Engineer: The target is an SDR family NAD(P)-dependent oxidoreductase from Gryllotalpicola, possibly one domain of it.
Target sequence: MRVALVTGVTSRLRPGFAQARELGKQGYHVIIGSSERGSAELLSAELRAEGLSATPMRLDLGDTAGYTEIAAEVHRRFGRLDALVIEDGRHVKALRAALSPLLDAVPVA
Starting antibody, heavy then light variable domain: VH: EVQLQQSGAELVKPGASVKLSCTASGFTFTDYLIHWVKQRPEQGLEWIGRINPENGDTKYDPKFQGKATITADTSSNSAYLQLSSLTSEDTAVYYCSRVDGKLGMDYWGQGTLVTVSA VL: DIQMTQSPSSLSASLGGKVTITCKASQDMGDFVAWYQHKPGKGPRLLIHYAKNLAPGIPSRFSGSGSGRDYSFSISNLEPEDIATYYCLQFGRSSTFGGGTKLEIK

Computed backbone of the complex, before any changes:
């Protein structure tokens, strides 16, 4: 099963939530990344109630020291990452670097 | 206590198939990937592949495509390695292991010796 | 596919001495490199994870270092129990072992 991490999903109004739902409909397991654990849990539960595969994850994009812990958790549970959705370009390079061992070697876009 | 208990030694003939088992205890089986590793004295350790027991997702080293099939059964907390069309090159000790995202392969089974002999 | 080039393939050292083993990866691994000890009749034993961190219960005479593509592993104050073969491992979407280093103690 392909795995996607969608970051910045703090409410259903974020573009990331719609993107997470769409990836779920395409057959991805979707990791809902939010700076607040409570919103991640609520929003992933909404997707599961729709019959989609989703897991919450607390992810603070401003805490770059925590990226190793995020990578370890994705590795432990899934051992792969097939899509990474980041709305905030300031952290793309650092987060992608931490996840690189799990990513496909040739990015599509 | 985390344990991975492997099935006993196998003596098999060329051309046959064998299925090895790895039974987990002391942790939530579906929370971890299970890996299989081949060990021959002269070739060292070789990664065969891994499975996600929760959904059956697998990945193999290309050298083992068509040779190895990894499966899992969550009702028995067991992973399996099937080796097909056995040759003398398949004579080895086979290990299963668990992968922790921080620690890598942190717990290993005791190994299963497979001997392929005419 | 990722290749792990481990050196040397064998080495011999004295009790109380220090040895260093290296692994060079074919691409940047981040910190997803581990070091294992393997003795006949036993499963491999994790020594170092994330390139530099001691595994639980491992003595501090074992150490790891490196980043990017170049990784090193050292054992100081060698003891008779250290006779073994040592392997580096990269792990991520797939996994690759180094060729191994057989350590003997004079």
């Amino acid at each position: 099963m392909r795995v996607a991490l969608v970051t910045g999903v703090t409410s259903r109004l974020r573009p990331g939530f719609a993107q997470a739902r769409e990836l779920g409909k395409q057959g991805y397991h979707v990791i809902i990344g939010s700076s607040e654990r409570g919103s991640a849990e609520l929003l992933s539960a909404e997707l599961r109630a729709e019959g989609l595969s989703a897991t919450p994850m607390r992810l603070d994009l401003g805490d770059t020291a925590g990226y190793t812990e995020i990578a370890a958790e994705v590795h432990r549970r899934f051992g792969r990452l097939d899509a990474l959705v980041i709305e905030d370009g300031r952290h793309v390079k650092a987060l992608r670097a931490a996840l690189s061992p799990l990513l496909d070697a040739v990015p599509v876009a | 206590e985390v344990q991975l208990q492997q099935s006993g030694a196998e003596l098999v003939k060329p051309g046959a198939s064998v299925k090895l088992s790895c039974t987990a205890s002391g942790f939530t089986f579906t929370d971890y990937l299970i890996h299989w590793v081949k060990q021959r004295p002269e070739q060292g350790l070789e990664w065969i592949g891994r499975i996600n027991p929760e959904n059956g997702d697998t990945k193999y080293d290309p050298k083992f495509q068509g040779k190895a099939t990894i499966t899992a059964d969550t009702s028995s907390n067991s992973a399996y390695l099937q080796l097909s069309s056995l040759t003398s090159e398949d004579t080895a000790v086979y290990y299963c292991s668990r992968v922790d995202g921080k620690l890598g392969m942190d717990y290993w089974g005791q190994g299963t010796l497979v001997t392929v002999s005419a | 596919d990722i290749q792990m080039t481990q050196s040397p393939s064998s080495l011999s050292a004295s009790l109380g001495g220090k040895v260093t083993i290296t692994c060079k990866a074919s691409q940047d691994m981040g910190d997803f490199v581990a070091w294992y000890q393997h003795k006949p009749g036993k499963g491999p034993r994790l020594l170092i994870h994330y390139a530099k961190n001691l595994a639980p219960g491992i003595p501090s005479r074992f150490s790891g270092s490196g980043s990017g593509r170049d990784y090193s592993f050292s054992i100081s104050n060698l003891e008779p129990e250290d006779i073994a073969t040592y392997y580096c491992l990269q792990f991520g979407r797939s996994s690759t072992f180094g060729g191994g280093t057989k350590l003997e103690i004079k």
Every structure and every binding outcome discussed here is computed, not measured at the bench.

Engineer: The first mutant pairs HC L33R with LC G92L. HC is the heavy chain, LC the light chain, and numbering is sequential along each. What happens?

Analyst: It ranks far worse than the starting design, which stays the current lead. In the lead, HC Leu33 in CDR-H1 rests against target Phe78, while LC Gly92 in CDR-L3 makes a backbone H-bond to target His75. The model can't place either new side chain reliably, so the contacts don't explain the drop. A charged Arg facing an aromatic ring may be part of it, but the two mutations came together and neither can be blamed alone.

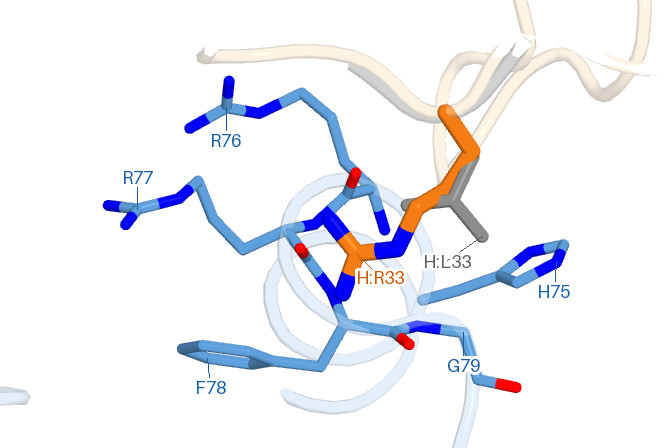
HC L33R near target Arg77, Phe78 and Gly79, with the old side chain in gray, the new one in orange and the target's residues in blue. These views use one predicted model apiece and draw its polar contacts as dashes; the discussion ignores those that don't recur across predictions.

Engineer: Next is LC F32W, alone, in CDR-L1. Phe32 sits against target Ala71, His75 and Pro101. Does a larger aromatic help?

Analyst: It ranks better and becomes the current lead. Trp32 keeps all three neighbors and adds target Leu102. The backbone H-bond from LC Gly92 to His75 disappears from the model, so the gain comes despite a loss. A likely reason is that the bigger aromatic surface covers more of this largely nonpolar patch.

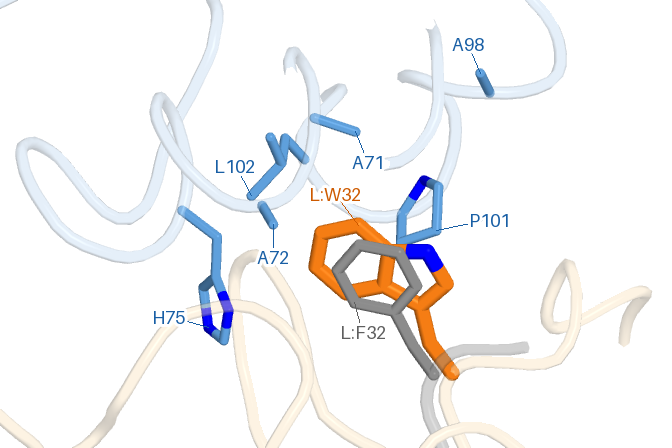
LC F32W beside target Ala71, His75, Pro101 and Leu102.

Engineer: With Trp32 in place, the next mutant combines HC N55D in CDR-H2 with LC G30N in CDR-L1. Asn55 has only a marginal contact with target Met1, and Gly30 has no steady one. How does the pair fare?

Analyst: The pair outperforms the current lead in silico, and both mutations are carried forward. The Asp55 side chain now H-bonds to the backbone of target Met1, and the Asn30 side chain to the backbone of target Ala97. LC Tyr50 gives up its contact with target Thr68. Two new polar contacts plausibly account for the gain, but nothing here says how much each mutation contributes.

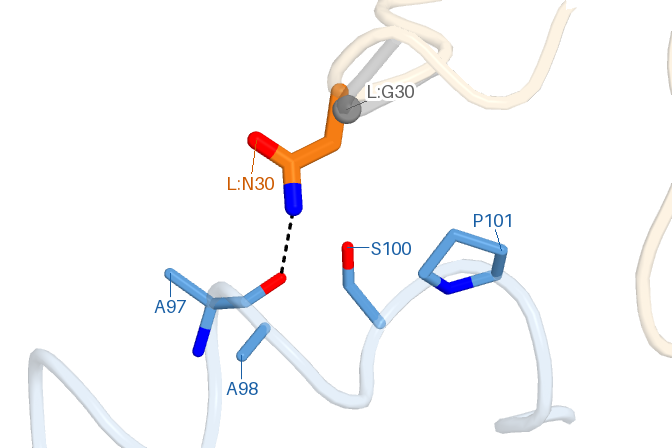
LC G30N near target Ala97, Ala98, Ser100 and Pro101.

Engineer: Now HC V99I in CDR-H3, a small increase in greasy bulk. Val99 only grazes target His75 and Arg76. Does filling out help?

Analyst: It ranks level with the current lead, so Val99 stays. Ile99 does settle against His75, and elsewhere HC Asp31 touches target Arg77 and LC Tyr50 regains Thr68. More contact brings no predicted benefit here, and the contacts don't say why.

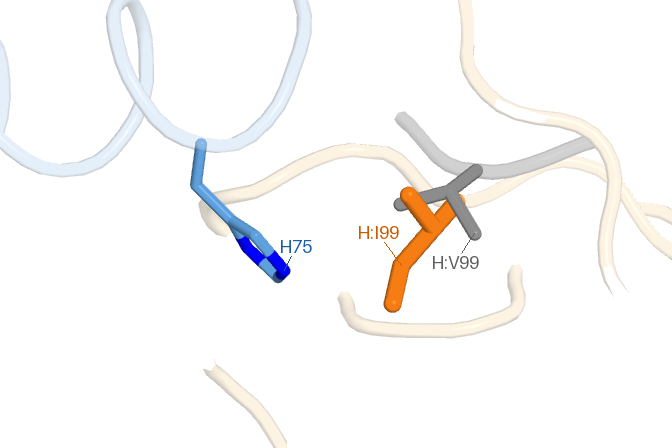
HC V99I beside target His75.

Engineer: The next mutant changes two heavy-chain sites, L33S in CDR-H1 and D57W in CDR-H2. What do they do?

Analyst: The double mutant is far inferior by the score, and the lead is unchanged. Ser33 has no steady target contact, so the one with Phe78 is gone. Asp57 had a salt bridge with target Arg80 and a side-chain H-bond to the backbone of Met1; Trp57 merely leans on Gly79 and Arg80. Losing a greasy contact and a charge pair together probably hurts, though the shares can't be separated.

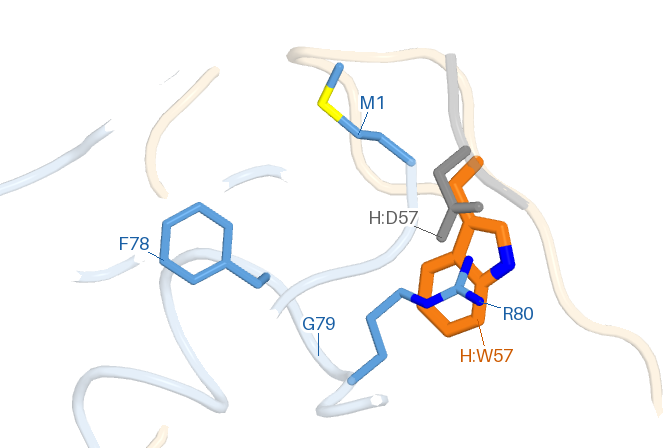
HC D57W near target Met1, Phe78, Gly79 and Arg80.

Engineer: LC M29R is next, in CDR-L1. Met29 has only a faint contact with target Pro101. Does a long, charged side chain change anything?

Analyst: It ranks higher, and Arg29 joins the current lead. Yet Arg29 touches Pro101 as faintly as Met29 did. The visible shift is elsewhere: HC Lys102 swaps its salt bridge with target Glu69 for contact with target Ala72. That doesn't obviously explain a gain, so the reason stays open.

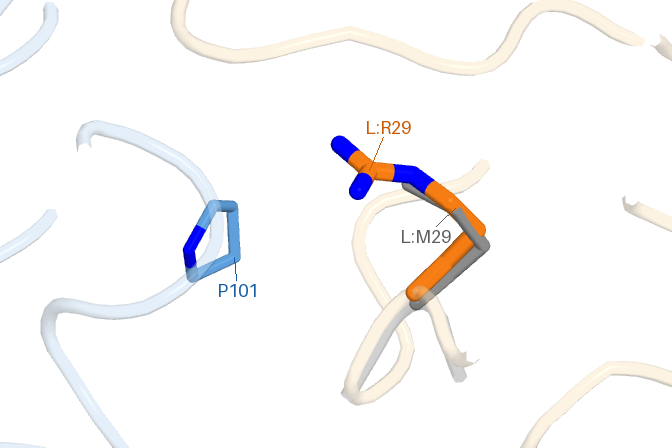
LC M29R beside target Pro101.

Engineer: HC Arg50 in CDR-H2 lies close to target Arg80, two positive charges together. The next mutant is HC R50Y. Is removing that clash useful?

Analyst: No, it ranks worse, and Arg50 stays. The Tyr50 side chain gains an H-bond to the backbone of target Gly79. Against that, HC Asp57 loses its H-bond to Met1, HC Lys102 its contact with Ala72, and LC Arg93 its H-bond to the backbone of target Leu81. These scattered losses may outweigh the single gain.

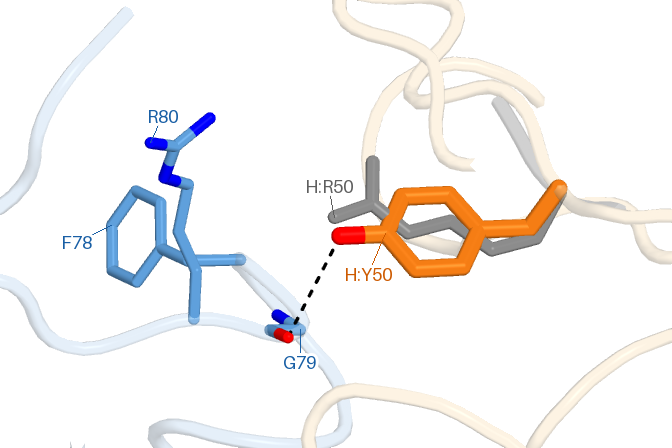
HC R50Y near target Phe78, Gly79 and Arg80.

Engineer: HC D55R revisits a position already mutated, replacing the lead's Asp with the opposite charge. What follows?

Analyst: It underperforms the current lead in silico, so Asp55 stays. The H-bond to Met1's backbone is lost. Arg55 reaches target His29 instead, with an H-bond, but also comes near Arg77, and like charges repel, which may explain the result. Several contacts appear elsewhere, including a restored Lys102 to Glu69 salt bridge, without rescuing the ranking.

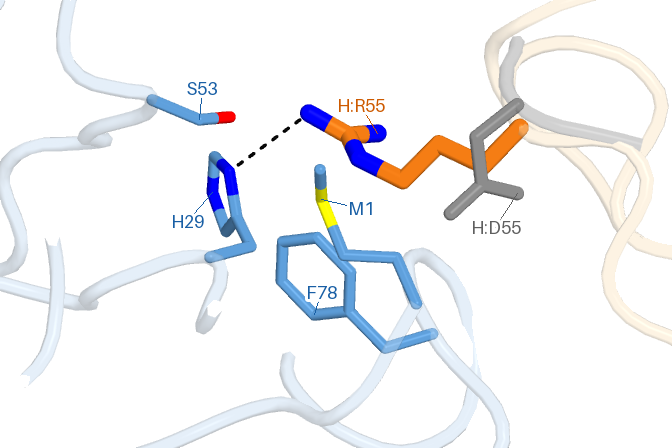
HC D55R near target Met1, His29, Ser53 and Phe78.

Engineer: Back to CDR-H1, with HC Y32Q and L33I in one mutant. Ile is about as greasy as Leu, and Tyr32 lies against target Arg76. Is this pair tolerated?

Analyst: The pair ranks far lower, and the lead holds. On paper the contacts look healthy: Gln32 still touches Arg76, and Ile33 still meets Phe78 while adding Arg77, Gly79 and a backbone H-bond to Arg76. The contacts don't explain the fall, and the two mutations can't be untangled.

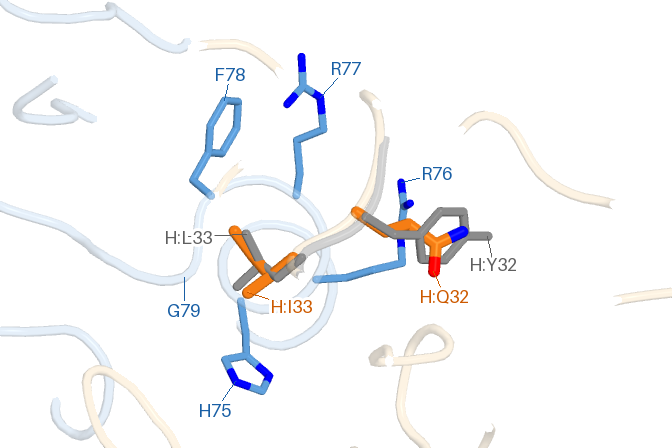
HC Y32Q and L33I near target His75, Arg76, Arg77 and Phe78.

Engineer: HC R50E puts a negative charge near target Arg80. Does attraction replace repulsion?

Analyst: Not in the predictions: it ranks far worse, and Arg50 remains. The model doesn't place Glu50 dependably, so no new salt bridge can be claimed. Simple charge pairing with Arg80 would have suggested the opposite result, and the contacts offer no explanation.

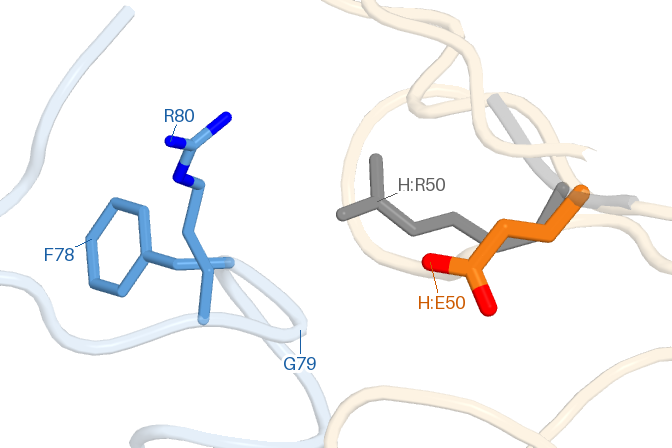
HC R50E near target Phe78, Gly79 and Arg80.

Engineer: And HC R50Q, polar but uncharged?

Analyst: Also inferior by the score, though not as severely as Glu50, so the lead stands. Gln50 has only a slight contact with Gly79, and the return of the LC Gly92 backbone H-bond to His75 doesn't compensate. Since Tyr, Gln and Glu all rank below Arg, a positive charge seems to be preferred here, for reasons the contacts leave unclear.

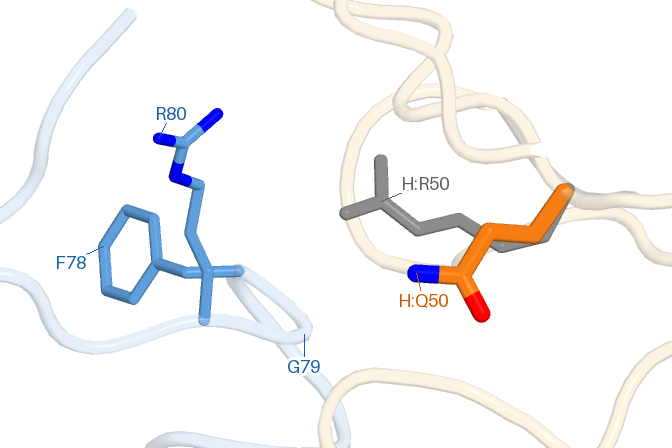
HC R50Q near target Phe78, Gly79 and Arg80.

Engineer: HC L33Y tests position 33 alone, with an aromatic facing target Phe78. Does it work?

Analyst: It ranks far worse, and Leu33 is retained. With no second mutation, the drop belongs to this change. Tyr33 has no reliable placement in the model; its extra size and polar hydroxyl may suit the spot poorly.

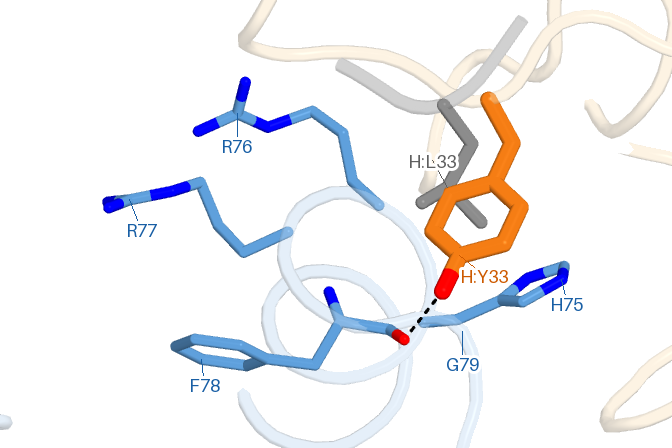
HC L33Y near target Arg76, Arg77, Phe78 and Gly79.

Engineer: LC Arg93 in CDR-L3 is busy: a salt bridge with target Asp82, side-chain H-bonds to the backbones of Leu81 and Leu102, and contact with Leu102 and Asp104. What does LC R93S do?

Analyst: It ranks worse, and Arg93 stays. Ser93 keeps the backbone-to-backbone H-bond with target Pro101 and some contact with Leu102, but loses the salt bridge and both side-chain H-bonds. Ser is short and uncharged, which likely accounts for the decline, even though Arg93 also sits near the like-charged Arg80.

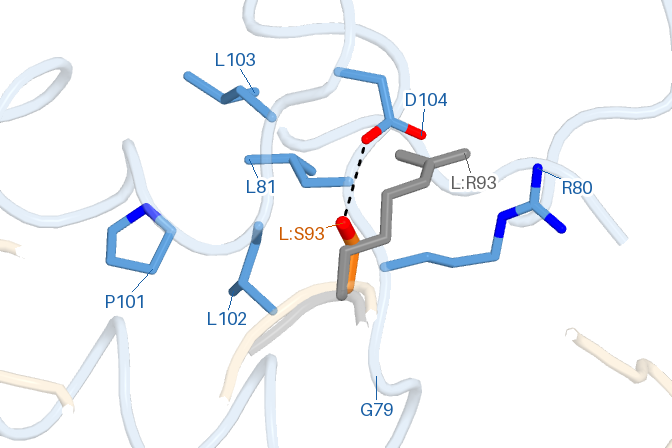
LC R93S near target Arg80, Leu81, Pro101, Leu102 and Asp104.

Engineer: The next mutant joins HC Y32D to LC F91W, in CDR-H1 and CDR-L3. Asp could pair with Arg76, and Phe91 already lies against His75. Do they help?

Analyst: Together they are far inferior by the score, so neither is kept. Asp32 does form a salt bridge with Arg76, Trp91 still contacts His75, and three other contacts appear around the interface. The contacts fail to explain the loss, and neither mutation can be singled out.

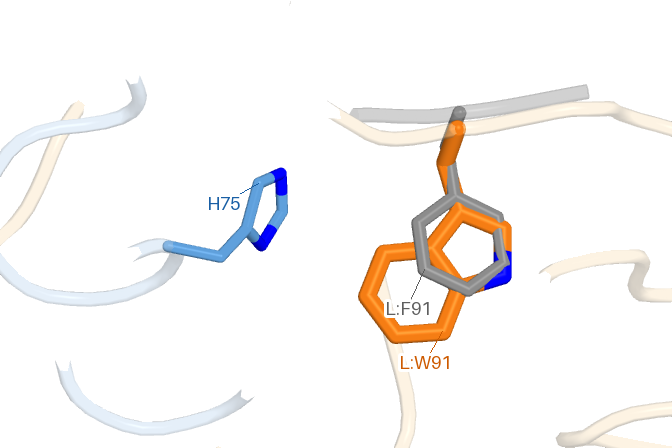
LC F91W beside target His75.

Engineer: HC L33Y returns, now with HC D100T in CDR-H3, where Asp100 only brushes target Arg76. Does the partner change the picture?

Analyst: It doesn't: the pair ranks far below the current lead. Neither new side chain is placed with confidence. Tyr33 alone already gave a similarly large drop, so D100T evidently offers no rescue, but its own effect is unknown.

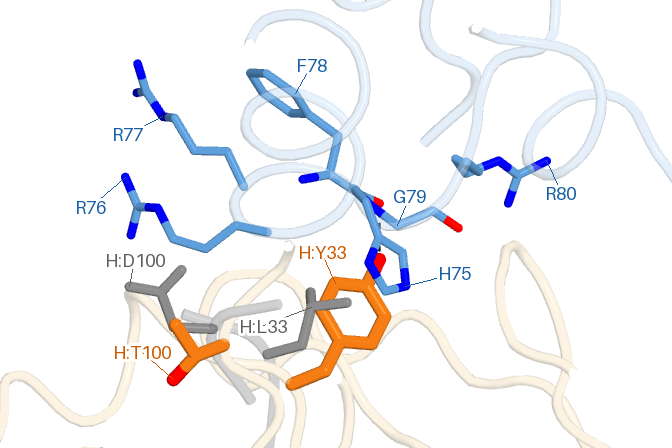
HC L33Y and D100T near target Arg76, Arg77, Phe78 and Arg80.

Engineer: Last, HC K102N in CDR-H3, where Lys102 lies along target Ala72. Can a shorter, uncharged side chain stand in?

Analyst: It ranks worse, and Lys102 stays. Asn102 makes no steady target contact, so the touch on Ala72 is lost, probably because the side chain is shorter.

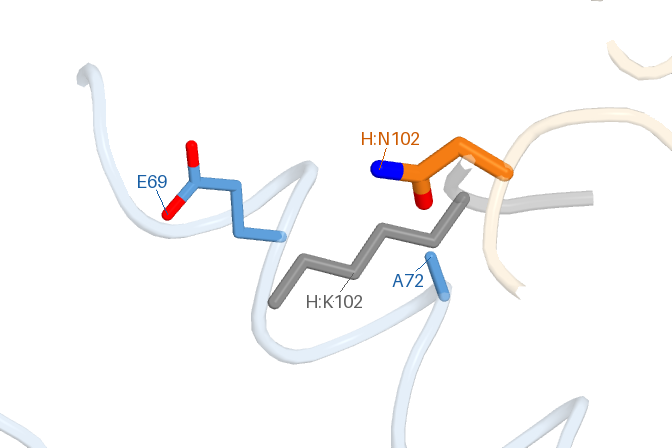
HC K102N near target Glu69 and Ala72.

Engineer: Which design finishes as the best?

Analyst: The mutant reached with LC M29R, which also carries LC F32W, LC G30N and HC N55D. It ranks far better than the starting design.
Final design: VH: EVQLQQSGAELVKPGASVKLSCTASGFTFTDYLIHWVKQRPEQGLEWIGRINPEDGDTKYDPKFQGKATITADTSSNSAYLQLSSLTSEDTAVYYCSRVDGKLGMDYWGQGTLVTVSA VL: DIQMTQSPSSLSASLGGKVTITCKASQDRNDWVAWYQHKPGKGPRLLIHYAKNLAPGIPSRFSGSGSGRDYSFSISNLEPEDIATYYCLQFGRSSTFGGGTKLEIK

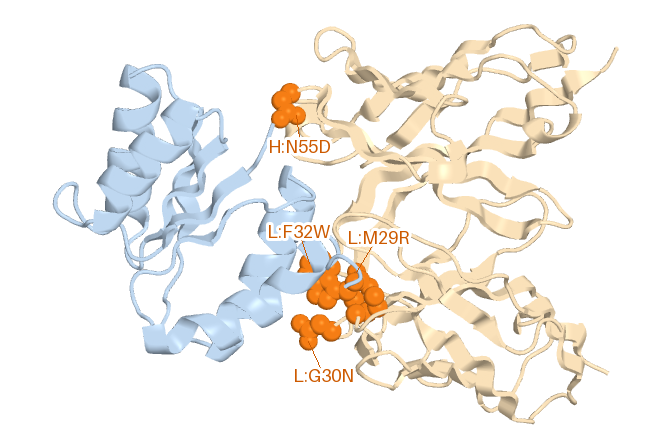
The whole final complex, target in pale blue and binder in pale orange, with the side chains that differ from the start as orange spheres.

Engineer: So what does this target want from a binder?

Analyst: The predictions favor a large aromatic at LC 32, against Ala71, His75, Pro101 and Leu102. They favor Leu at HC 33, facing Phe78: Tyr fails alone, and Arg, Ser and Ile fail in combinations. Around the target's Arg77, Arg80 and Met1, they favor acidic side chains at HC 54, 55 and 57. Arg at 55 ranks worse, Trp at 57 was tried only alongside L33S, and Glu54 was never varied.

Arg is favored at LC 93, where it reaches Asp82 and nearby backbone, and at HC 50, where the contacts don't show why. Lys is preferred to Asn at HC 102. Asn at LC 30 and Arg at LC 29 belong to the best design, but Asn30 arrived with Asp55 and Arg29's benefit is unexplained. HC Tyr32 and LC Phe91 are best left alone for now, since their replacements were tested only in pairs that ranked far worse.

What to avoid is trading these side chains for a promising new contact alone: several mutants gain contacts and still rank lower.